The binder covered an exposed strand of its target, a DUF4177 domain-containing protein from Couchioplanes caeruleus, together with the loops at either end of that strand and part of a neighbouring helix. This surface offered backbone groups for hydrogen bonding, several hydrophobic side chains and a positively charged arginine.

The target sequence: MTAPRPPRWFSAEDIVHGRVSLAGYPFRYIWINATPSSGFRVTVASGSTVAAMVDMVFTAAEMLEAEGWQVVNFEQDGKVAYLRRPA

The starting design, a 90-residue minibinder: NSLNAANGGRPWEVLGRKDANGVWRILKILPAGTEEARRAEPDEYDPESIRAFVARLSPEQLAEFRRRLEEDLKAMGVTNVDIDAIERVQ

This is the structural model for those sequences.
Amino acid sequence: MTAPRPPRWFSAEDIVHGRVSLAGYPFRYIWINATPSSGFRVTVASGSTVAAMVDMVFTAAEMLEAEGWQVVNFEQDGKVAYLRRPA
Amino acid sequence: NSLNAANGGRPWEVLGRKDANGVWRILKILPAGTEEARRAEPDEYDPESIRAFVARLSPEQLAEFRRRLEEDLKAMGVTNVDIDAIERVQ
């Protein structure tokens, strides 16, 4: 194996904060959620954790749509997005 | 709620990172909305912030904070967290 297969999953937080770029990404389908990849920040006892997760996924999805991706489906009430790059 | 009352009505922000072994480590606990909290990153261990936080809570309040933090982290898919470290701060 000369190069590892790139992942299909990305953290929405990494997309929003510019830690991940999909320029040159070889596949046409990915999925994202609000799970952090390496670091987290959480406001405890706010009552808003689910809403903040959905907002992060939607924000990342909007940023990816500006780069030519299309949301194909949301799952888990907006906590997961599946996206496709058109042919 | 009683946790926010211990902090003048502000909630608490918790910052953490995944270590090389895949365990999530709590690095900082700061009052939300302060300059310190806004500038903070999940980069370096700040035991002073955690110690100051613990000093402001009763044992019952700390147990409730732990429950709520675990619920929020689980909802985010953050598992395998060394949450007991909050009580071990030196």
């Amino acid at each position: 194996m000369t190069a590892p297969r790139p992942p299909r999953w990305f953290s929405a937080e990494d997309i929003v904060h510019g830690r991940v770029s999909l320029a040159g990404y070889p596949f046409r389908y990915i999925w994202i959620n609000a799970t952090p990849s390496s670091g987290f920040r959480v406001t405890v006892a706010s009552g808003s954790t689910v809403a903040a997760m959905v907002d992060m996924v939607f924000t990342a999805a909007e940023m990816l749509e500006a780069e030519g991706w299309q949301v194909v489906n949301f799952e888990q009430d907006g906590k997961v997005a599946y996206l496709r790059r058109p042919a | 709620n009683s946790l926010n009352a211990a902090n003048g009505g502000r909630p608490w922000e918790v910052l953490g990172r995944k270590d090389a072994n895949g365990v999530w480590r709590i690095l900082k606990i700061l009052p939300a909305g302060t300059e310190e909290a806004r500038r903070a990153e999940p980069d370096e261990y700040d035991p002073e912030s955690i110690r100051a936080f613990v000093a402001r809570l009763s044992p019952e309040q700390l147990a409730e904070f732990r429950r709520r933090l675990e619920e929020d982290l689980k909802a985010m898919g953050v598992t395998n967290v060394d949450i007991d470290a909050i009580e071990r701060v030196q």

All structures and effects on binding described here were computed, and none was measured.

In the starting complex, the binder's first strand paired with the target from Ser38 to Val44. Trp24, on its second strand, lay against the target loop around Pro36, and its second helix covered the target's Phe40, Val42, Val44 and Thr49. Each candidate carried one or more replacements in the binder and was compared with the template, the best design up to that point.

## Candidate 1: position 15

For Leu15Met, the predicted change in binding was essentially nil. Leu15, on the binder's first strand, rested against the target's Arg41, and methionine did the same. The binder's Lys18 gained contact with target Ser38, while its Ala40 lost a backbone hydrogen bond to Arg41. Either hydrophobic side chain seemed adequate beside the arginine, and the starting design remained the template.

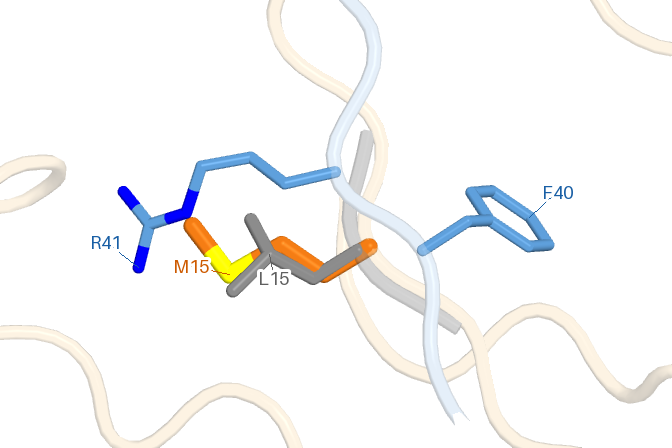
Leu15Met beside target Phe40 and Arg41, with the old side chain in gray, the new one in orange and target residues in blue. Here and below, any dashes link polar atoms that lie close in one sampled model; the text counts only contacts that most of the models share.

## Candidate 2: position 76

With Met76Tyr, binding was expected to rise. Met76, on the second helix, had touched the target's Pro36, Val42 and Thr49 and made a backbone hydrogen bond to Thr35. Tyrosine gave up Pro36, kept the rest and reached Ala34 and Met53, probably because its broad ring covered more of this largely nonpolar patch. The binder's Asn4 also gained a hydrogen bond to the backbone of target Ala45, and its Pro11 met Ser46. This candidate became the template.

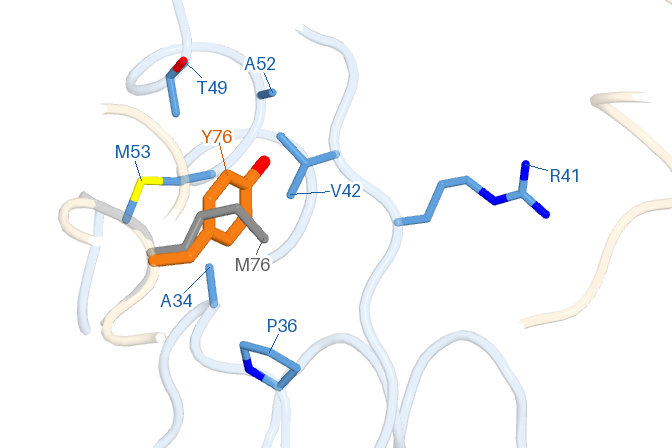
Met76Tyr among target Ala34, Pro36, Val42, Thr49 and Met53.

## Candidate 3: positions 24 and 68

Trp24Arg with Arg68Lys appeared to compromise predicted binding. Trp24 had spread over the target's Pro36, Ser38, Gly39 and Phe40, whereas arginine touched only Phe40. On the second helix, Lys68 kept the contact with target Ala45 that Arg68 had made. The loss of the flat indole against the loop was the likelier cause, although the two replacements were not separated. Neither was kept.

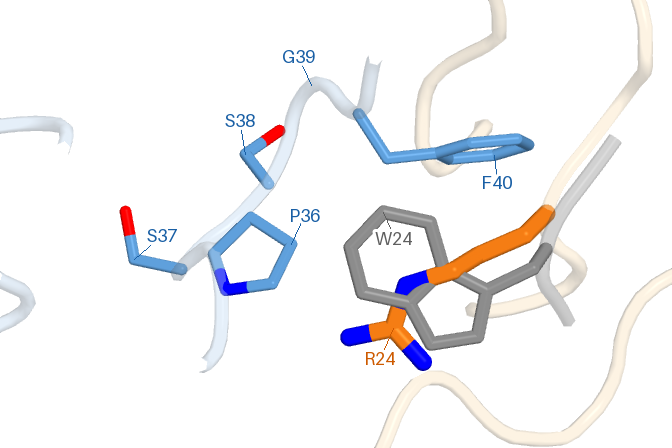
Trp24Arg beside the target segment from Pro36 to Phe40.

## Candidate 4: positions 14, 65 and 73

The variant carrying Val14Trp, Phe65Ile and Leu73Trp was modelled as a severely compromised binder. In the template, Val14 and Leu73 both lay against the target's Phe40, and Phe65 against its Val44. The variant could not be placed on the target with confidence, so its contacts were unknown. Two tryptophans may have overfilled the space around Phe40, but no single replacement could be blamed, and the template stood.

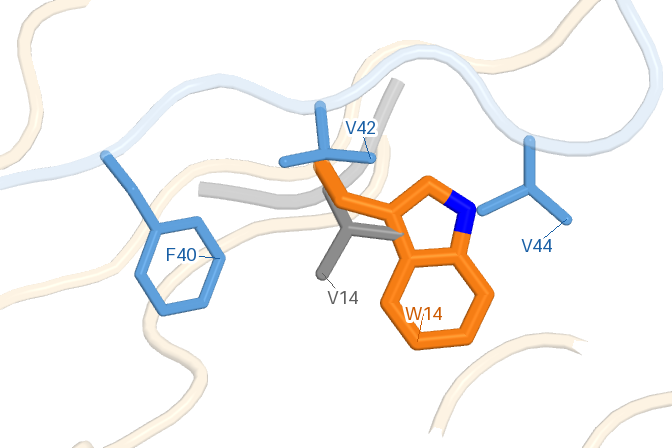
Val14Trp, laid onto the template's pose, near target Phe40, Val42 and Val44.

## Candidate 5: positions 13, 72 and 76

Against a variant with Glu13Asp, Asp72Gln and Tyr76Phe, the template was predicted to remain the better binder. Asp13 preserved the salt bridge to the target's Arg41 and added a hydrogen bond to Thr43, while Phe76 reproduced the tyrosine's contacts. The larger change came at position 72, on the second helix. Aspartate had touched target Val42 and Thr49 and hydrogen-bonded to the latter, but glutamine bonded to the backbone of Thr43 instead. That shift was a plausible, unproven source of the decline.

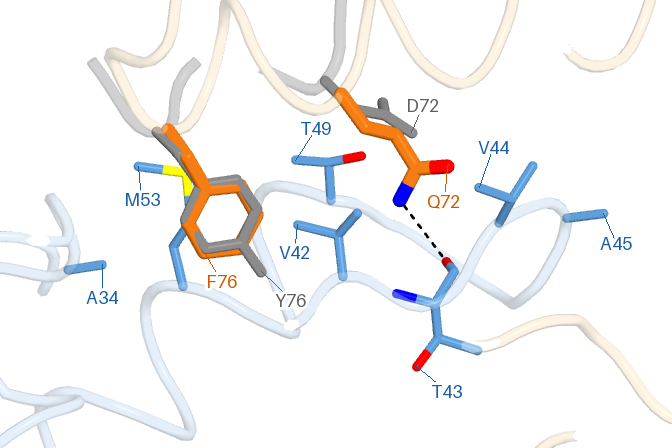
Tyr76Phe and Asp72Gln near target Ala34, Val42, Thr43, Thr49 and Met53.

## Candidate 6: positions 68 and 72

Between the template and the Arg68Gln, Asp72Glu variant, the predicted better binder was the template, by a wide margin. Gln68 stayed on the target's Ala45 and gained a hydrogen bond to its backbone. Glu72 kept the bond to target Thr49 but left Val42, and the binder's Tyr76 lost touch with Ala34. The longer acid may have fitted poorly, though these modest changes did not account for so large a drop.

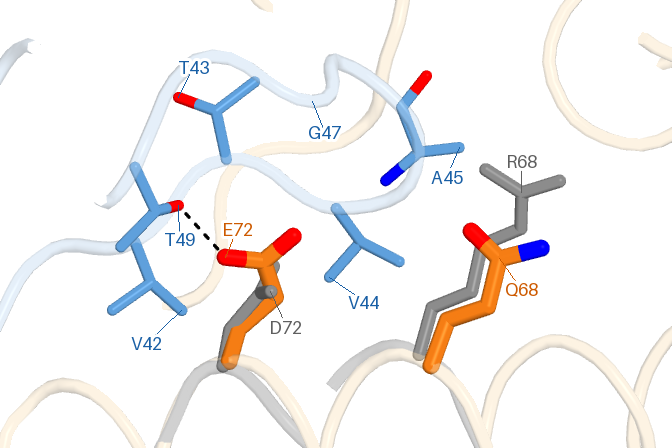
Asp72Glu and Arg68Gln near target Val42, Ala45 and Thr49.

## Candidate 7: position 72

For Asp72Phe, the computed change in binding was a large decrease. The ring touched the target's Val42, Val44 and Thr49 but could not hydrogen-bond to the threonine as aspartate had. The binder's Asn4 and Pro11 also lost their contacts with target Ala45 and Ser46, respectively. Despite its hydrophobic neighbours, the site seemed to suit a short polar side chain better than a bulky one. Asp72 stayed.

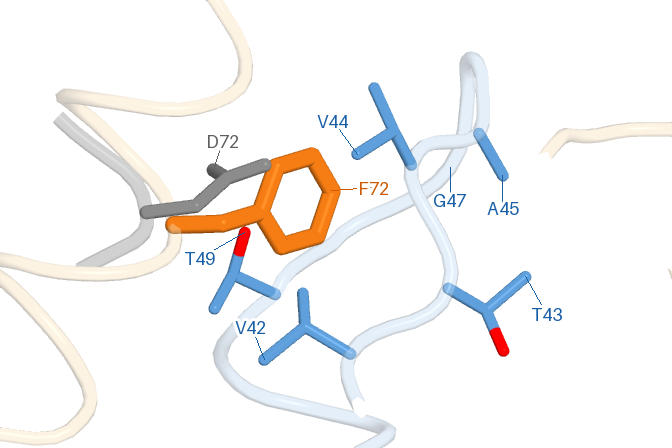
Asp72Phe near target Val42, Val44 and Thr49.

## Candidate 8: position 24

With Trp24His, binding was expected to fall steeply. Like the earlier arginine, histidine reached only the target's Phe40 and left Pro36, Ser38 and Gly39. Because this replacement came alone, it tied the loss directly to position 24. A small aromatic ring apparently could not cover the loop as the fused rings of tryptophan did, and the template was unchanged.

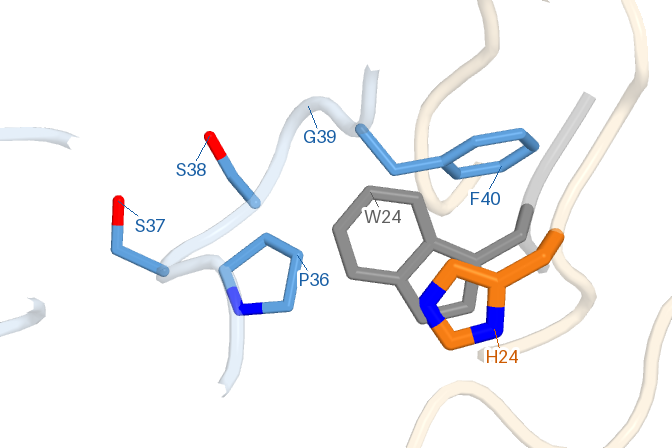
Trp24His beside the target segment from Pro36 to Phe40.

## Candidate 9: position 14

Val14Phe appeared to weaken predicted binding greatly. The backbone hydrogen bonding to the target's Val42 survived, but the side chain now met Val44 instead of Phe40. Valine is compact and favors strands, and a large ring probably did not fit in its place, a reading consistent with the earlier candidate that had tryptophan here. Val14 was retained.

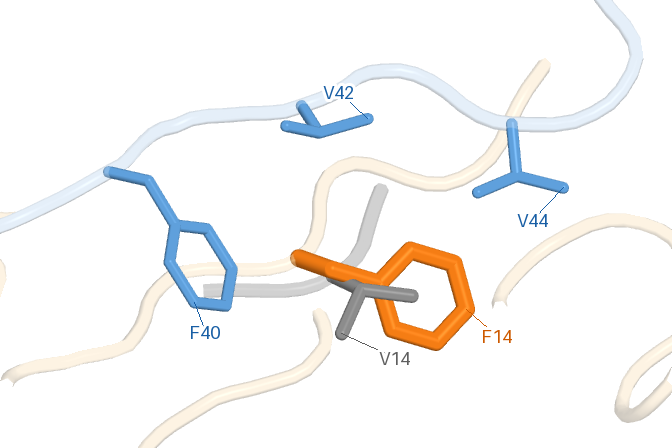
Val14Phe near target Phe40, Val42 and Val44.

## Candidate 10: position 18

The Lys18Pro variant behaved in the prediction as a much poorer binder. Lys18, at one end of the strand pairing, had been joined to the target's Ser38 backbone to backbone. Proline still touched Ser38, but the hydrogen bonding was gone. Proline has no amide hydrogen and restricts the chain's shape, either of which could have loosened the pairing. It was not adopted.

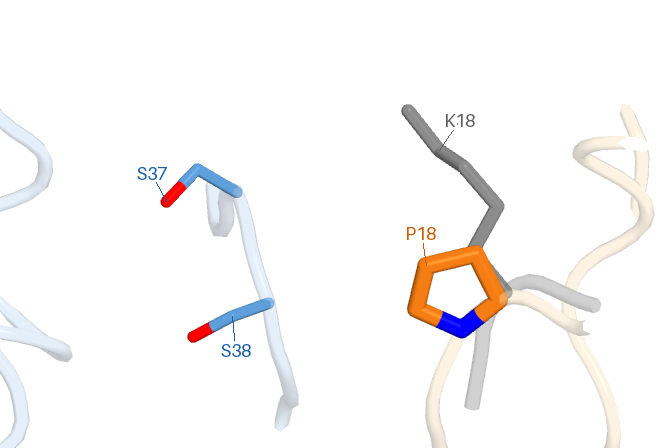
Lys18Pro beside target Ser37 and Ser38.

## Candidate 11: positions 13, 68 and 72

Set against Glu13Gln, Arg68Gln and Asp72Glu together, the template was predicted to stay far ahead. Neutral Gln13 exchanged the salt bridge with the target's Arg41 for a hydrogen bond, and Gln68 moved from Ala45 to Val44. Glu72 still bonded to target Thr49 but no longer nestled against it or Val42. The replacements at 68 and 72 had already fared very badly as a pair, so the cost of the lost salt bridge could not be judged.

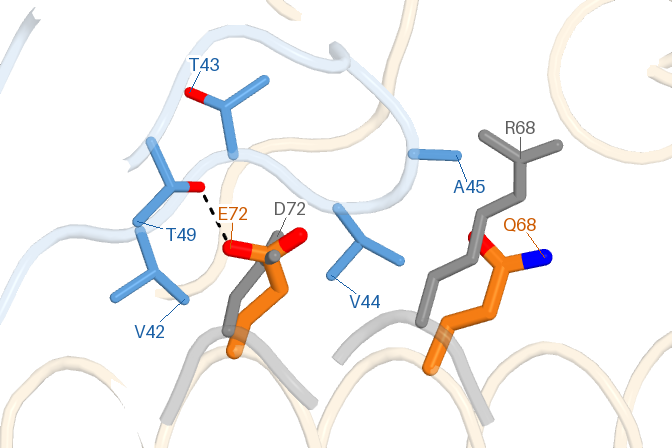
Asp72Glu and Arg68Gln near target Val42, Val44, Ala45 and Thr49.

## Candidate 12: positions 4, 40 and 75

Of the template and the variant with Asn4Phe, Ala40Ile and Ala75Leu, the predicted better binder was the variant. In the binder's N-terminal loop, Phe4 traded a hydrogen bond to the backbone of target Ala45 for packing across Val44, Ala45 and Ser46. On the second helix, Leu75 settled against target Thr49, which alanine had only grazed. Ile40, in a loop, lost the backbone bond to target Arg41 and found no consistent partner.

The binder's Trp24 also reached target Ser37, and its Arg68 reached Val44. Added nonpolar coverage at the rim of the interface was a reasonable explanation, but the credit could not be divided. All three replacements entered the template.

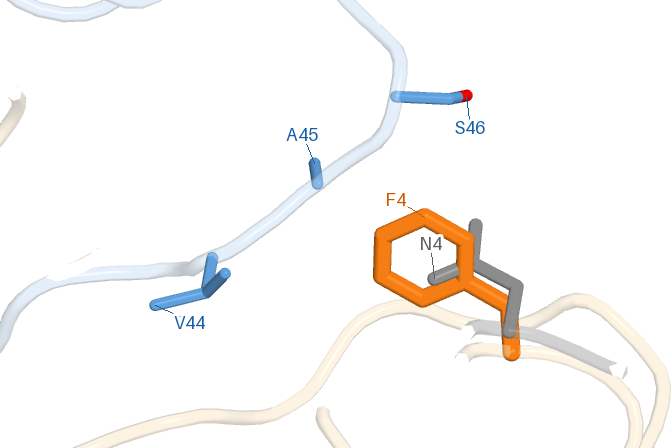
Asn4Phe beside target Val44, Ala45 and Ser46.

## Candidate 13: positions 15 and 72

For Leu15Met with Asp72Leu, the predicted change was a decrease in binding. Met15 again rested on the target's Arg41. Leu72 turned to Val42 and Val44, giving up both the hydrogen bond and the packing with target Thr49, and the binder's Leu75 and Tyr76 lost their packing on that threonine too. Since Leu15Met had been neutral in the starting design, the leucine at 72 was the probable cause. The template was retained.

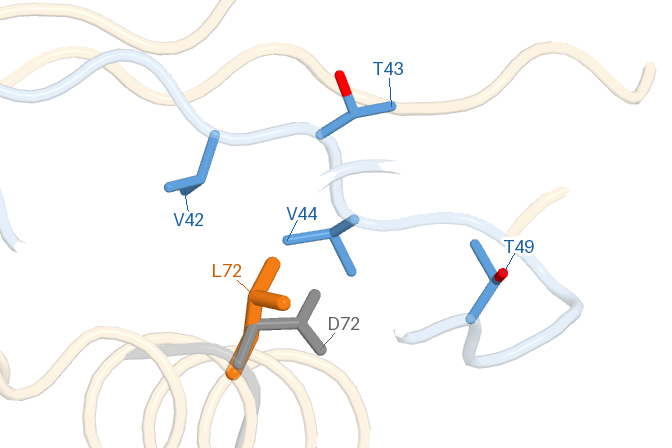
Asp72Leu near target Val42, Val44 and Thr49.

## Candidate 14: position 15

With Leu15Phe, binding was expected to hold. The ring lay against the target's Arg41 as leucine had, and no other contact changed. An aromatic ring can interact favorably with arginine, but no advantage emerged here. The position seemed tolerant of differently shaped hydrophobic side chains, and Leu15 stayed.

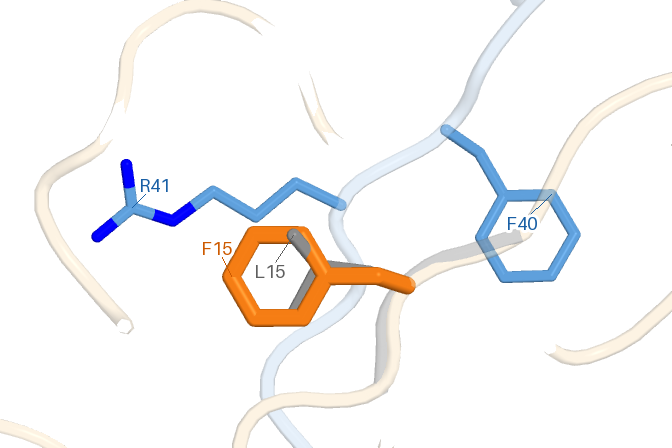
Leu15Phe beside target Phe40 and Arg41.

## Candidate 15: position 73

Leu73Phe appeared neutral for predicted binding. From the second helix, phenylalanine kept leucine's contact with the target's Phe40 and added Val42. The binder's Glu13 and Leu75 gained contact with target Thr43 and Val50, respectively, but Glu13 lost its salt bridge to Arg41 and the binder's Leu69 left Val44. Gains and losses may have cancelled, and the template kept its leucine.

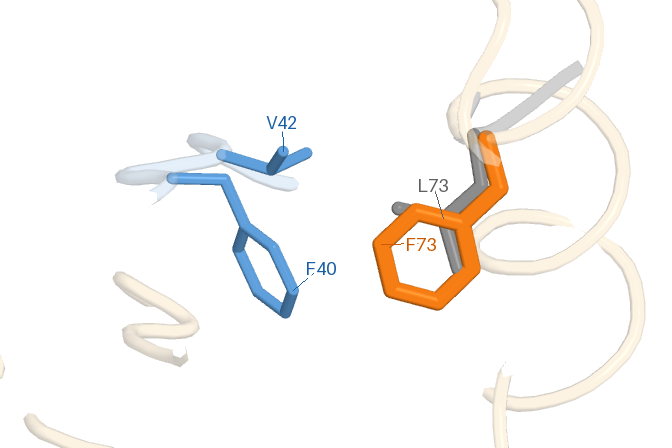
Leu73Phe beside target Phe40 and Val42.

## Candidate 16: positions 4, 72 and 73

The variant with Phe4Leu, Asp72Glu and Leu73Thr was modelled as a greatly weakened binder. Leu4 touched only Ala45 of the target loop that phenylalanine had spanned. Thr73 left target Phe40 and scarcely reached Val42, while Glu72 kept the hydrogen bond to Thr49 but packed on Val42 instead. The binder's Trp24 also lost target Pro36 and Ser37. Reduced hydrophobic coverage and the longer acid could each have contributed, and none of the replacements was kept.

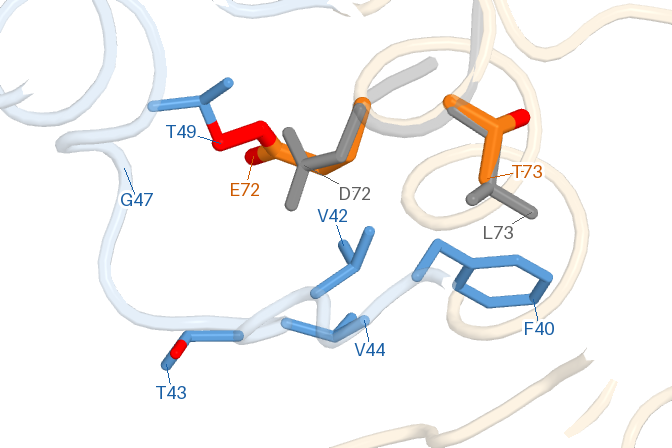
Asp72Glu and Leu73Thr near target Phe40, Val42 and Thr49.

## Candidate 17: positions 24, 68 and 75

Faced with Trp24Ile, Arg68Leu and Leu75Trp, the template was predicted to remain much the stronger binder. No reliable arrangement of the complex emerged. The replacements removed the indole that covered the target from Pro36 to Phe40, took away the arginine that hydrogen-bonded to the backbone of Ala45, and added bulk beside Thr49. Earlier results made the loss of Trp24 a strong suspect, without clearing the other two.

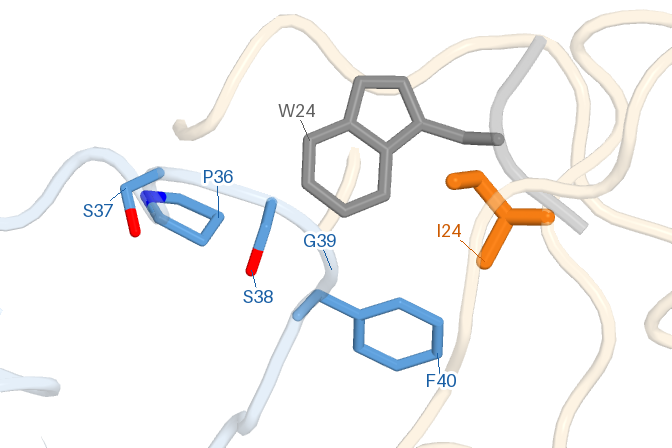
Trp24Ile beside the target segment from Pro36 to Phe40.

## Candidate 18: positions 3 and 68

Between the template and the Leu3Pro, Arg68Lys variant, the prediction favored the variant. Neither leucine nor proline at position 3, in the N-terminal loop, made a lasting contact with the target. Lys68 kept arginine's packing on target Val44 and its hydrogen bond to the backbone of Ala45, and added a bond to that of Gly47. Meanwhile the binder's Asp72 lost its hydrogen bond to target Thr49, Leu69 left Val44, and Glu13 shifted its packing from Arg41 to Thr43.

The lysine's amino group may have suited the loop's carbonyl oxygens, and proline may have stiffened the binder's terminus. Neither was tested alone, and Lys68 had earlier accompanied Trp24Arg in a poorer candidate. Both replacements were carried forward.

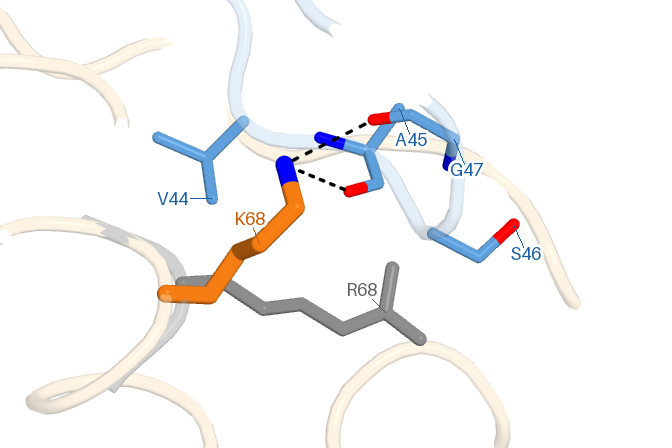
Arg68Lys beside the target segment from Val44 to Gly47.

## Candidate 19: positions 24 and 76

For Trp24Met with Tyr76Asp, the computed change in binding was a steep decrease, and the position of the binder became uncertain. Flexible methionine replaced the indole on the target's Pro36 loop, while a short, charged aspartate replaced the ring that had covered Ala34, Val42, Thr49 and Met53. Removing both aromatic side chains probably left too little to seat the binder. The template stood.

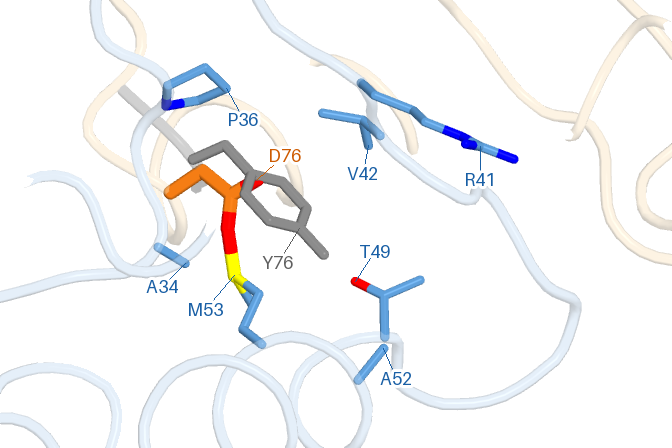
Tyr76Asp among target Ala34, Val42, Thr49 and Met53.

## What the target favored

The best design overall was candidate 18, predicted to bind far better than the starting design and modelled with a confident interface. It carried Leu3Pro, Asn4Phe, Ala40Ile, Arg68Lys, Ala75Leu and Met76Tyr. In this complex its Ile40 touched the target's His17.

The final sequence: NSPFAANGGRPWEVLGRKDANGVWRILKILPAGTEEARRIEPDEYDPESIRAFVARLSPEQLAEFRRKLEEDLKLYGVTNVDIDAIERVQ

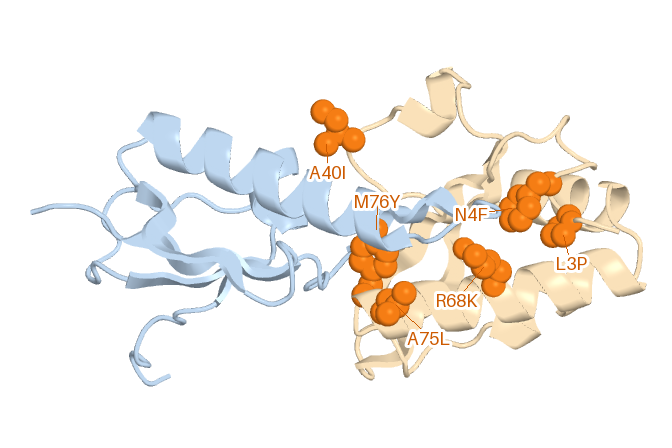
The whole final complex, with the target in pale blue, the binder in pale orange and the side chains that differ from the start as orange spheres.

The predictions favored a binder that paired with the target's exposed strand through the backbone of its residues 12, 14, 16 and 18, with a compact valine at 14. Large aromatic side chains flanked this pairing: Trp24 over the target loop from Pro36 to Phe40, and Tyr76 across target Ala34, Val42, Thr49 and Met53. Binder position 72 did best as a short aspartate beside target Thr49, although its hydrogen bond was absent from the final model.

With less certainty, because they arrived alongside other replacements, the predictions favored Phe4 and Lys68 against the target segment from Val44 to Gly47, and Leu75 against the target helix. Binder position 15 accepted leucine, methionine or phenylalanine, and position 73 leucine or phenylalanine. The changes to avoid, by the same predictions, were proline at 18, a large ring at 14, a longer or hydrophobic side chain at 72, and the loss of tryptophan at 24.